The starting design is an antibody Fv that sits against a helix of its target, a VRR-NUC domain-containing protein from Actinomycetes, and reaches across to a neighbouring strand. All structures and outcomes here are computational predictions, untested by experiment.

The target sequence is: MSAWVRRNTAVESDVEKHLLAACRQAGFLCLKFTSPARSGVPDRALITKAATVFVELKRPGQTPRRQQEEMQKKMRRAGAVVANASTVAEVEALVDELVSFNENCPTLHETGLGS

The starting Fv is: VH: QVQLQQSDAELVKPGASVKISCKASGYFFPLFAIHWVKQKPEQGLEWIGYIRAIVDEIKYNEKFKGKATLTADKSSSTAYMQLNSLTSEDSAVYFCKMGRIGYWGQGTTLTVSS VL: DIVMTQSQKFMSTSLGNRVSVTCKASQNIGSYLAWFQQKPGQSPKTLIYSATTRFSGVPDRFTGSGSGTDFTLTINNVQSEDLAEYFCQQYKSFPRTFGGGTKLEIK

The predicted pose of the binder on its target:
């Protein structure tokens, strides 16, 4: 059973590679998100000034598994923003939308919250 | 798959109001602004405004303030545009669009006829 | 408002040729420019954003160039399916504004 559940970590998906590149170009942190001993957490956390967005990445044609769906519901109930993306176009749209959203966000300097 | 499904064509009389819907699927609807765009037959495109449901952010082209009202329902992933006090100048195809560079709906034809 | 001008309303070309559609902004918009393709009876589709970046699924024969105020969409090796109207749009500032469009006809 354990040998049958192989880690598929040798190569990042084309979708994930595009997400990383788009985030780098936008100046967003795109961190790998893991929770040891917990399953179904989203693959990435995108950190931006306006929002933190957790992203579940799938190859085209894949859907979230039941464990992923349960975890996403829990995270959303706790107030997290959780998105799914399965194509390069969806990643492009997501990152550009975050850029747009952040253009309206004041900087921390301007809020007077220490630095 | 990202899809934006708009409501059917409308034929209405001058002075009436109409509410056009744009149902989104395949993405996290509240984060992405839904833009509305007007196209008159054989003419260019005009930006009407957008709504971003996650924070109730609404922006209008000044030309359409008072003419158009944008709303959204997060539970149904649907954006709406209401057009008031219709005249023949409002006859056009209206598109919804996800984000600045994203996907377009199929369009809704509005005909205002006396 | 930023006025977007596409001085060529109509263009005609032959299969395999190269054609360039131009767009001029009334103010500096940096690279905040998109190109859309609208085929007859269809909704617009995104071709280019950020002035030069092809949207996913767009063939390599479409290229965008320029920044600031002068922008060009170049279509290399024109195909029959490229019969469409092409619009530029700025997204630097509000209101968002579109060019008047350029209709490409194929002989």
């Amino acid at each position: 059973m354990s040998a049958w559940v192989r880690r598929n970590t040798a190569v990042e998906s084309d979708v994930e590679k595009h997400l990383l590149a788009a985030c780098r170009q936008a100046g967003f942190l795109c961190l790998k998100f893991t929770s040891p001993a917990r399953s179904g957490v989203p693959d990435r956390a995108l950190i931006t000034k306006a929002a933190t967005v957790f992203v579940e990445l799938k190859r085209p044609g894949q859907t979230p598994r039941r464990q992923q769906e349960e975890m996403q519901k829990k995270m959303r109930r706790a107030g997290a923003v959780v998105a799914n993306a399965s194509t390069v176009a969806e990643v492009e749209a997501l990152v550009d939308e975050l850029v747009s959203f952040n253009e309206n966000c004041p900087t921390l300097h301007e809020t007077g919250l220490g630095s | 798959q990202v899809q934006l499904q708009q409501s059917d064509a409308e034929l209405v009389k001058p002075g009436a109001s109409v509410k056009i819907s744009c149902k989104a699927s395949g993405y996290f609807f509240p984060l992405f602004a839904i833009h509305w765009v007007k196209q008159k037959p054989e003419q260019g495109l005009e930006w009407i405004g957008y709504i971003r449901a996650i924070v109730d952010e609404i922006k209008y082209n000044e030309k359409f303030k008072g003419k158009a009202t944008l709303t959204a329902d997060k539970s149904s992933s649907t954006a709406y545009m209401q057009l008031n006090s219709l005249t023949s100048e409002d006859s056009a195809v209206y598109f919804c669009k996800m984000g600045r560079i994203g996907y377009w709906g199929q369009g809704t034809t509005l005909t205002v006829s006396s | 408002d930023i006025v977007m001008t596409q001085s060529q309303k109509f263009m005609s070309t032959s299969l395999g040729n190269r054609v360039s559609v131009t767009c001029k902004a009334s103010q500096n918009i940096g690279s905040y420019l998109a190109w859309f393709q609208q085929k007859p009876g269809q909704s617009p589709k995104t071709l280019i954003y950020s002035a030069t970046t092809r949207f996913s699924g767009v063939p390599d024969r479409f290229t965008g160039s320029g920044s600031g105020t002068d922008f060009t969409l170049t279509i290399n090796n024109v195909q029959s399916e490229d019969l469409a109207e092409y619009f530029c749009q700025q997204y630097k500032s509000f209101p968002r504004t579109f060019g008047g469009g350029t209709k490409l006809e194929i002989k």

Residues are numbered sequentially along each chain, not by an antibody scheme. The Fv's residues are marked VH or VL.

VH makes most of the contacts. In CDR-H1, VH F28 rests on target V81, VH L31 on target L98 and F101, and VH F32 on target A93, L94 and E97. The backbone of VH A33 hydrogen bonds to target E97, which also forms a salt bridge with VH R52. That arginine joins VH I54 and V55 of CDR-H2 around target F101. In CDR-H3, VH R100 pairs with target D96 and E103, while VH I101 leans on the same aspartate. VL Y49 and S56 meet target E92 and A89.

Each candidate is built on the best design so far, the baseline, and compared with it.

## VH V55N and VL I29V

What happens with VH V55N/VL I29V? The valine lies against target F101, while the isoleucine has no lasting contact with the target.

The modelled interaction gets stronger, and both replacements enter the baseline. VH N55 still touches target F101, and VL V29 stays out of the interface. The contacts offer no explanation, and neither replacement can be credited alone.

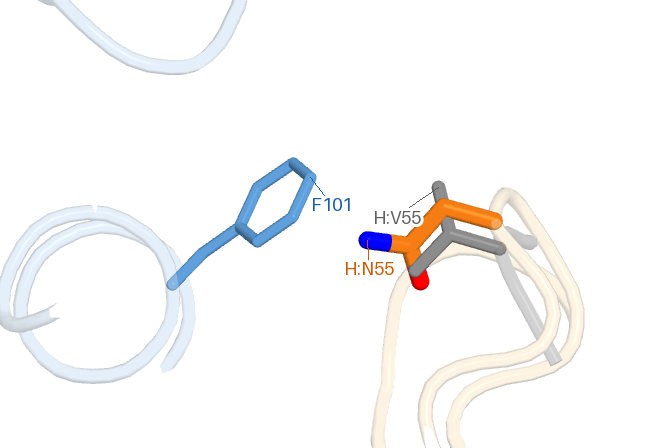
VH V55N beside target F101, with the old side chain in gray, the new one in orange and target residues in blue. Here and below, any dashes link polar atoms that lie close in one sampled model; a bond that most other predictions lack is treated as absent in the text.

## VL F55L

How does VL F55L compare? In the baseline, this CDR-L2 phenylalanine rests on target A89.

The computed result is about the same, so the phenylalanine stays. The leucine only grazes target E92, and VH F28 picks up target A83. The ring's contact with the small alanine probably contributes little.

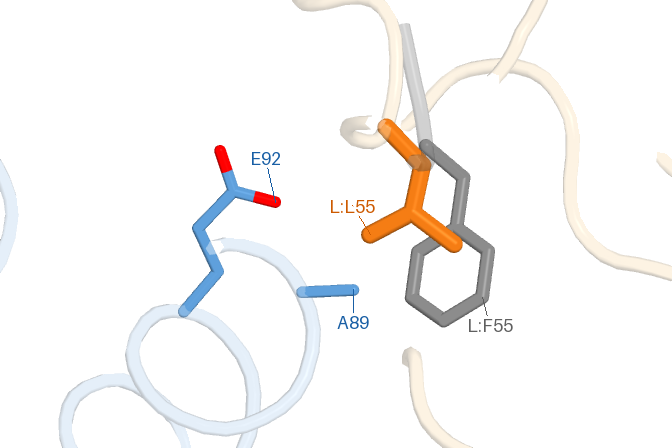
VL F55L with target A89 and E92.

## VH F28V and R52D

What does VH F28V/R52D do? The phenylalanine lies against target R76 and V81. The arginine forms a salt bridge with target E97 and leans on target F101.

The pair is computed to be highly unfavorable and is dropped. The Fv has no reliable predicted placement, so there are no new contacts to read. Putting a negative charge where a positive one faced target E97 is a plausible cause, though the smaller side chain at VH 28 may contribute.

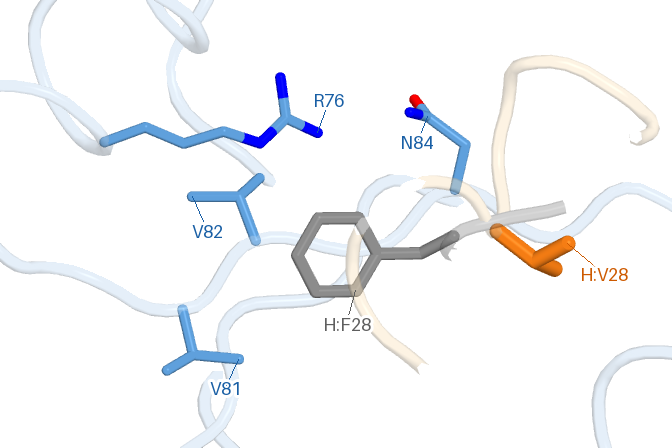
VH F28V with target R76, V81, V82 and N84.

## VH M98F and R100S

How does CDR-H3 respond to VH M98F/R100S? The methionine just brushes target A93. The arginine forms salt bridges with target D96 and E103, hydrogen bonds to the backbone of that aspartate and lies along target S100.

The modelled interaction weakens, and the baseline stands. VH F98 finds no stable partner, while VH S100 makes a backbone hydrogen bond to target E97. VH I101 loses target D96, and VL S56 loses target A89. Serine has neither the reach nor the charge to span the acidic residues, which may explain the result, although the phenylalanine could share the blame.

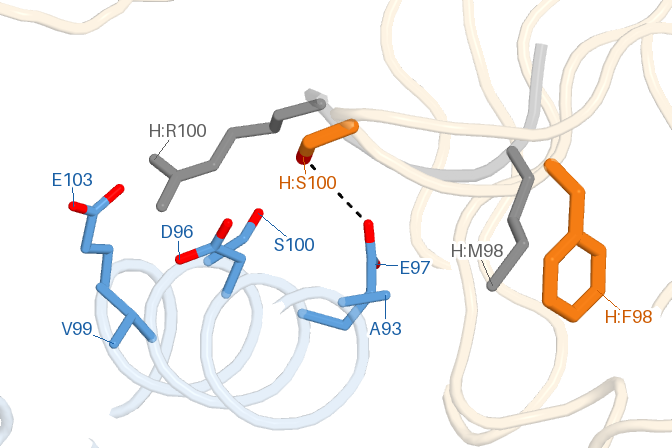
VH M98F/R100S with target A93, D96, E97, V99, S100 and E103.

## VL R96Y

What comes of VL R96Y? This CDR-L3 arginine makes no consistent contact with the target.

The replacement is computed to be favorable and joins the baseline. The tyrosine only skims target S100, and VH L31 loses target L98, so direct contacts hardly account for the gain. This position usually lies near the junction of VH and VL, where an aromatic ring might support the binding loops.

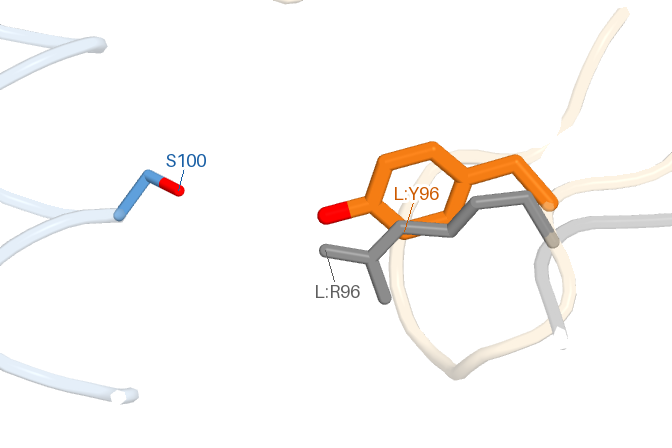
VL R96Y with target S100.

## VH F32L

What is the effect of VH F32L? The ring sits on the target helix, across A93, L94 and E97.

The modelled interaction gets weaker, so the phenylalanine is kept. Leucine holds on to target E97 alone. VH F28 gains target V82 and A83, and VH L31 regains target L98, but these do not make up the difference. Hydrophobicity alone seems insufficient here: covering target A93 and L94 probably takes a broader side chain.

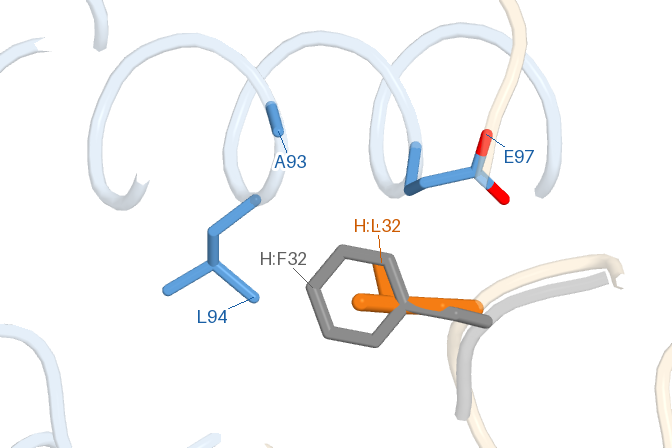
VH F32L with target A93, L94 and E97.

## VL Y96A

How does the design fare with VL Y96A? The tyrosine is in light contact with target S100.

This candidate is computed to be unfavorable, and the tyrosine remains. Alanine makes no lasting contact with the target. Since tyrosine outperforms both arginine and alanine, its benefit probably comes from the side chain itself, perhaps by filling space between the loops, and not simply from removing a positive charge.

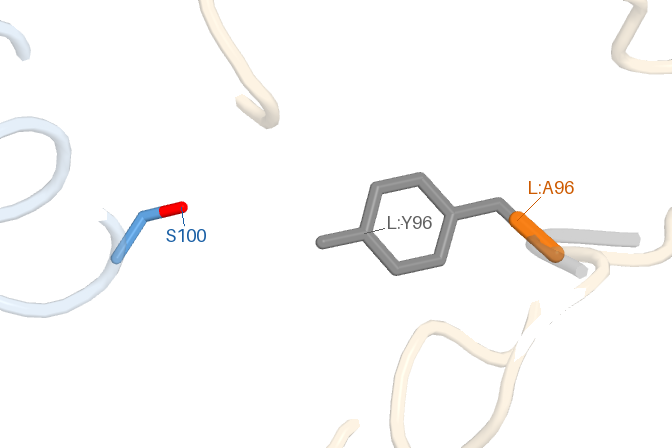
VL Y96A with target S100.

## VH L31K and I101E

What follows from VH L31K/I101E? The leucine now rests on target V53 and F101, and the isoleucine on target E92, A93 and D96.

The modelled interaction becomes much weaker, and neither replacement is kept. The prediction cannot place the Fv with confidence. In the earlier arrangement, lysine would bring a charge into a hydrophobic patch, and glutamate would face the like charges of target E92 and D96. Either could be costly, and this candidate cannot separate them.

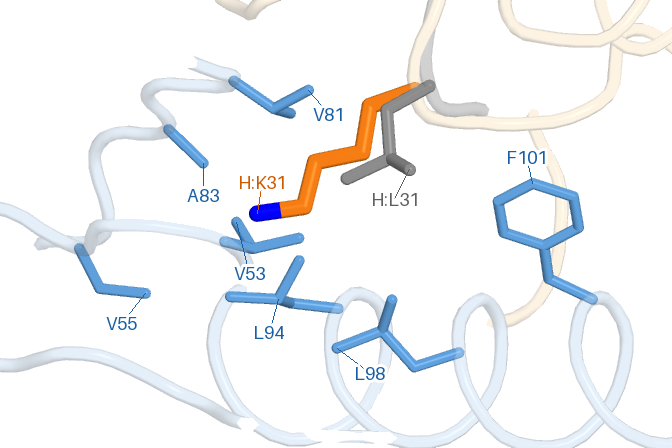
VH L31K, with the variant laid onto the earlier design's pose, among target V53, V55, V81, A83, L94, L98 and F101.

## VH F28I and R52N

Where does VH F28I/R52N lead? The phenylalanine touches target V81. The arginine pairs with target E97, hydrogen bonds to target S100 and lies against target F101.

The combination is computed to be strongly unfavorable and is set aside. The Fv shifts, leaving VH I28 just grazing target N84 and VH N52 just grazing target E97 and F101. VH Y50 loses a hydrogen bond to target N104, and VH N55 comes off target F101. Even a neutral residue at VH 52 gives up the salt bridge, which suggests that the arginine anchors CDR-H2. Both candidates that remove it also change VH 28, however, so its role is not isolated.

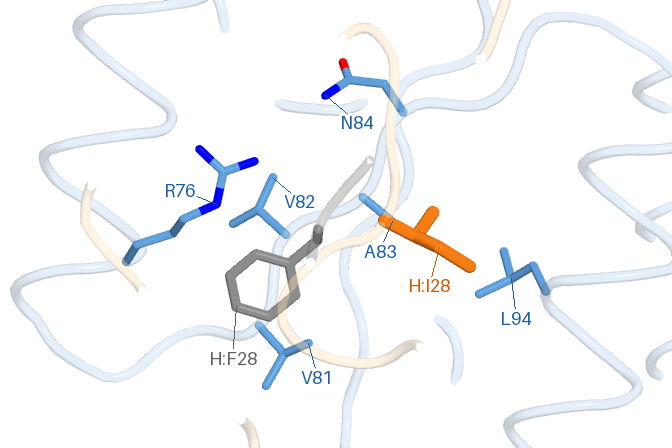
VH F28I with target R76, V81, V82, A83, N84 and L94.

## VH I54M

What does VH I54M bring? The isoleucine contacts target V81 and F101.

The modelled interaction is essentially unchanged, and the baseline keeps its isoleucine. Methionine reaches the same residues, although VH R52 loses its hydrogen bond to target S100. This spot appears to accept either a branched or a flexible hydrophobic side chain.

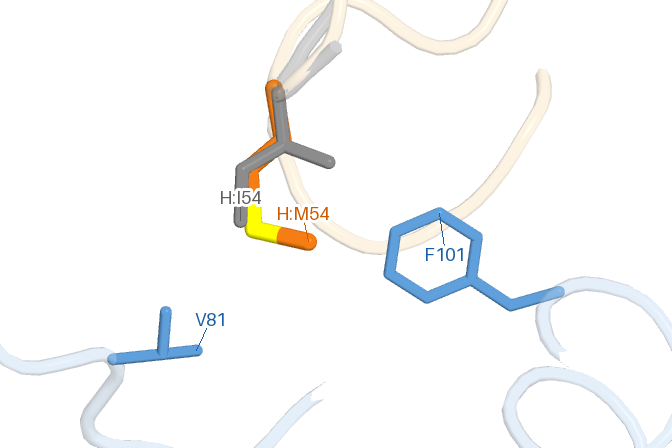
VH I54M with target V81 and F101.

## VH F28D and N55W

What happens with VH F28D/N55W? The phenylalanine rests on target V81, and the asparagine on target F101.

The pair is computed to be favorable and becomes part of the baseline. VH D28 lies against target A83 and hydrogen bonds to the backbone of target N84. VH W55 spreads over target A51, V53, V81 and F101. In addition, VH L31 gains target L94, and VH E57 trades a hydrogen bond to target N104 for contacts with target F101 and C105. VL Y49 and F55 lose their packing against target E92 and A89.

Tryptophan's large ring suits a hydrophobic patch running from strand to helix, and aspartate can accept a hydrogen bond from exposed backbone. Either or both may drive the gain.

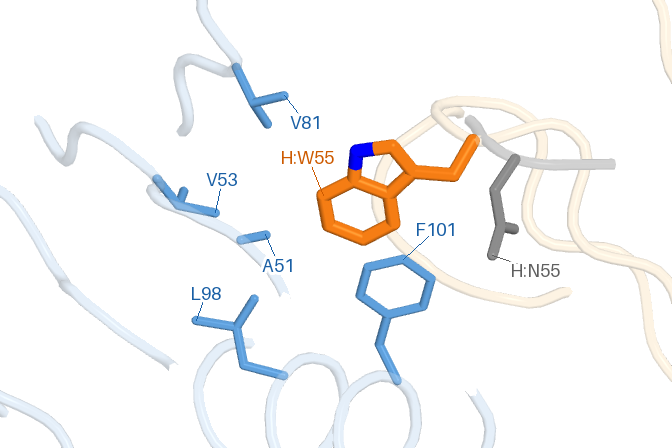
VH N55W with target A51, V53, V81, L98 and F101.

## VH E57L

How does VH E57L turn out? The glutamate lies against target F101 and C105.

The modelled interaction weakens, so the glutamate stays. Leucine keeps target F101 but not C105. Nearby, VH W55 loses target V53 and V81, and VH R52 loses its hydrogen bond to target S100. The glutamate may help hold CDR-H2 in a shape that seats its neighbours.

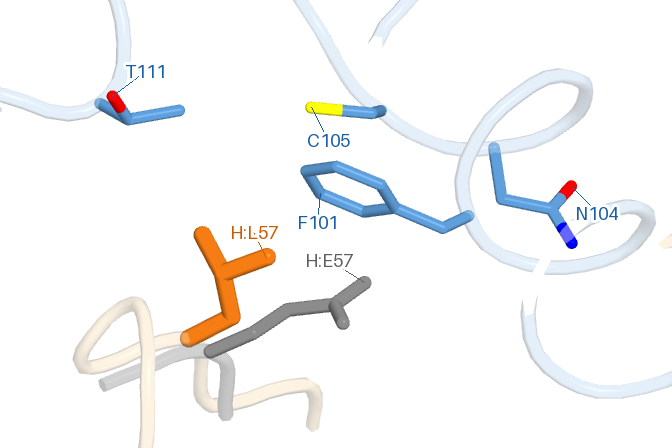
VH E57L with target F101, N104, C105 and T111.

## VH F32K and VL Y32H

What is the result of VH F32K/VL Y32H? The phenylalanine covers target A93, L94 and E97, and the tyrosine hydrogen bonds to target E103.

Together they are computed to be unfavorable, and the baseline is unchanged. VH K32 touches only target E97, with no salt bridge despite the opposite charges. VL H32 has no stable contact, and VH E57 loses target C105. The lost hydrophobic cover and the lost hydrogen bond could each matter.

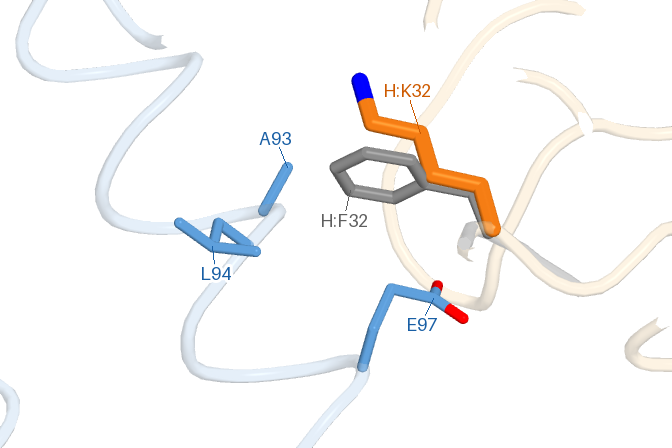
VH F32K with target A93, L94 and E97.

## VH W55T

What does VH W55T change? The tryptophan spans target A51, V53, V81 and F101.

The modelled interaction gets weaker, and the tryptophan is retained. Threonine reaches only target F101, as valine and asparagine did. VH E57 loses target F101 and C105, and VH K59 loses a hydrogen bond to the backbone of target N104. VH I101 and VL Y49 pick up target E92, and VL F55 returns to target A89, without compensating.

Because VH D28 is present in both designs, this comparison shows that tryptophan has an advantage of its own over threonine, probably through covering the whole patch.

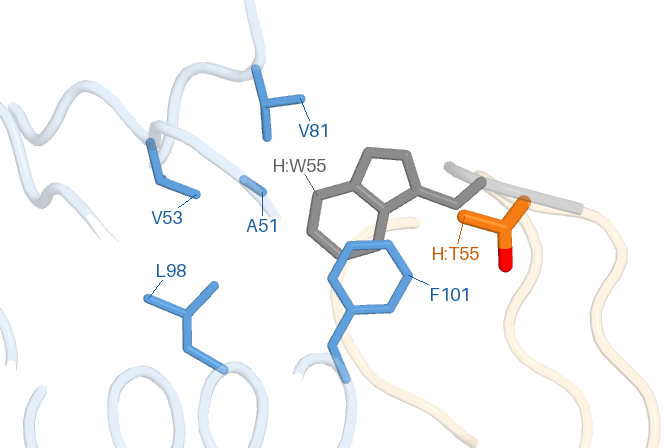
VH W55T with target A51, V53, V81, L98 and F101.

## VH F32V

How does VH F32V compare? The ring still lies across target A93, L94 and E97.

Valine is computed to be unfavorable and is not adopted. Like leucine and lysine, it touches target E97 but leaves A93 and L94 uncovered. The shared pattern suggests that the breadth of the ring is what counts.

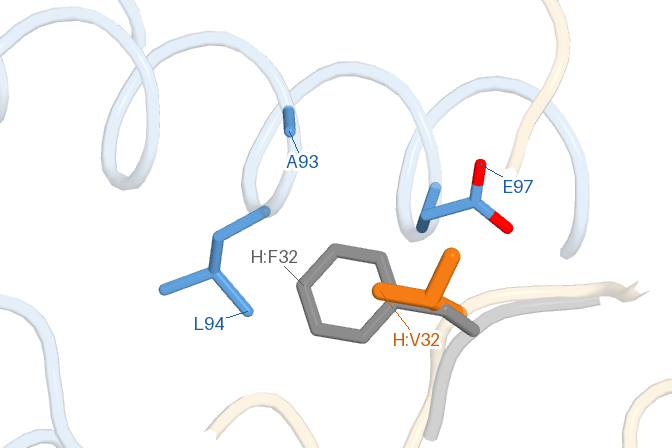
VH F32V with target A93, L94 and E97.

## What the target asks of a binder

The best design carries VH F28D/V55W and VL I29V/R96Y relative to the start. Its modelled interaction is much stronger, and its interface is predicted with confidence.

Its sequence is: VH: QVQLQQSDAELVKPGASVKISCKASGYDFPLFAIHWVKQKPEQGLEWIGYIRAIWDEIKYNEKFKGKATLTADKSSSTAYMQLNSLTSEDSAVYFCKMGRIGYWGQGTTLTVSS VL: DIVMTQSQKFMSTSLGNRVSVTCKASQNVGSYLAWFQQKPGQSPKTLIYSATTRFSGVPDRFTGSGSGTDFTLTINNVQSEDLAEYFCQQYKSFPYTFGGGTKLEIK

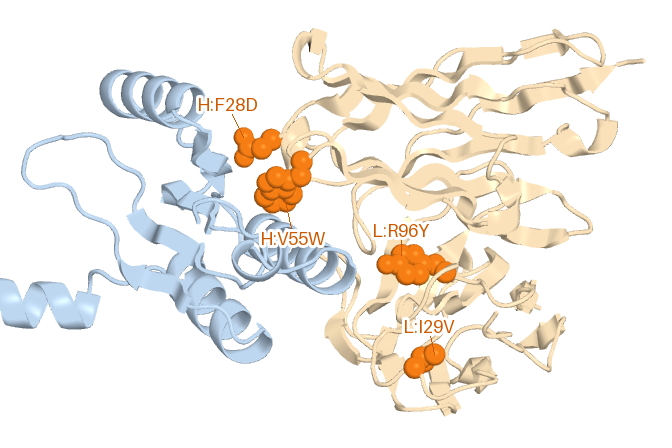
The whole final complex, with the target in pale blue, the binder in pale orange and side chains that differ from the start as orange spheres.

The predictions favor broad aromatic side chains at VH 32, over target A93 and L94, and at VH 55, over target A51, V53, V81 and F101. Smaller residues fare worse at both. Hydrophobic VH L31 and I54 complete this surface, with methionine an even trade at VH 54. Tyrosine is preferred at VL 96, although it makes little direct contact.

They also favor keeping positive charge opposite the helix's acidic residues: VH R52 for target E97, and VH R100 for target D96 and E103. That evidence comes from paired replacements, so it is less direct.

Around the rim, the preferred design uses polar side chains. VH D28 hydrogen bonds to the backbone of target N84, VH Y50 and K59 to target N104, VL Y32 to target E103 and VL Y49 to target E92. At VH 57, glutamate is favored over leucine.

The predictions argue against shrinking the central rings and, more tentatively, against removing the arginines, burying a charge at VH 31 or placing an acid at VH 52 or 101, opposite the target's own acids.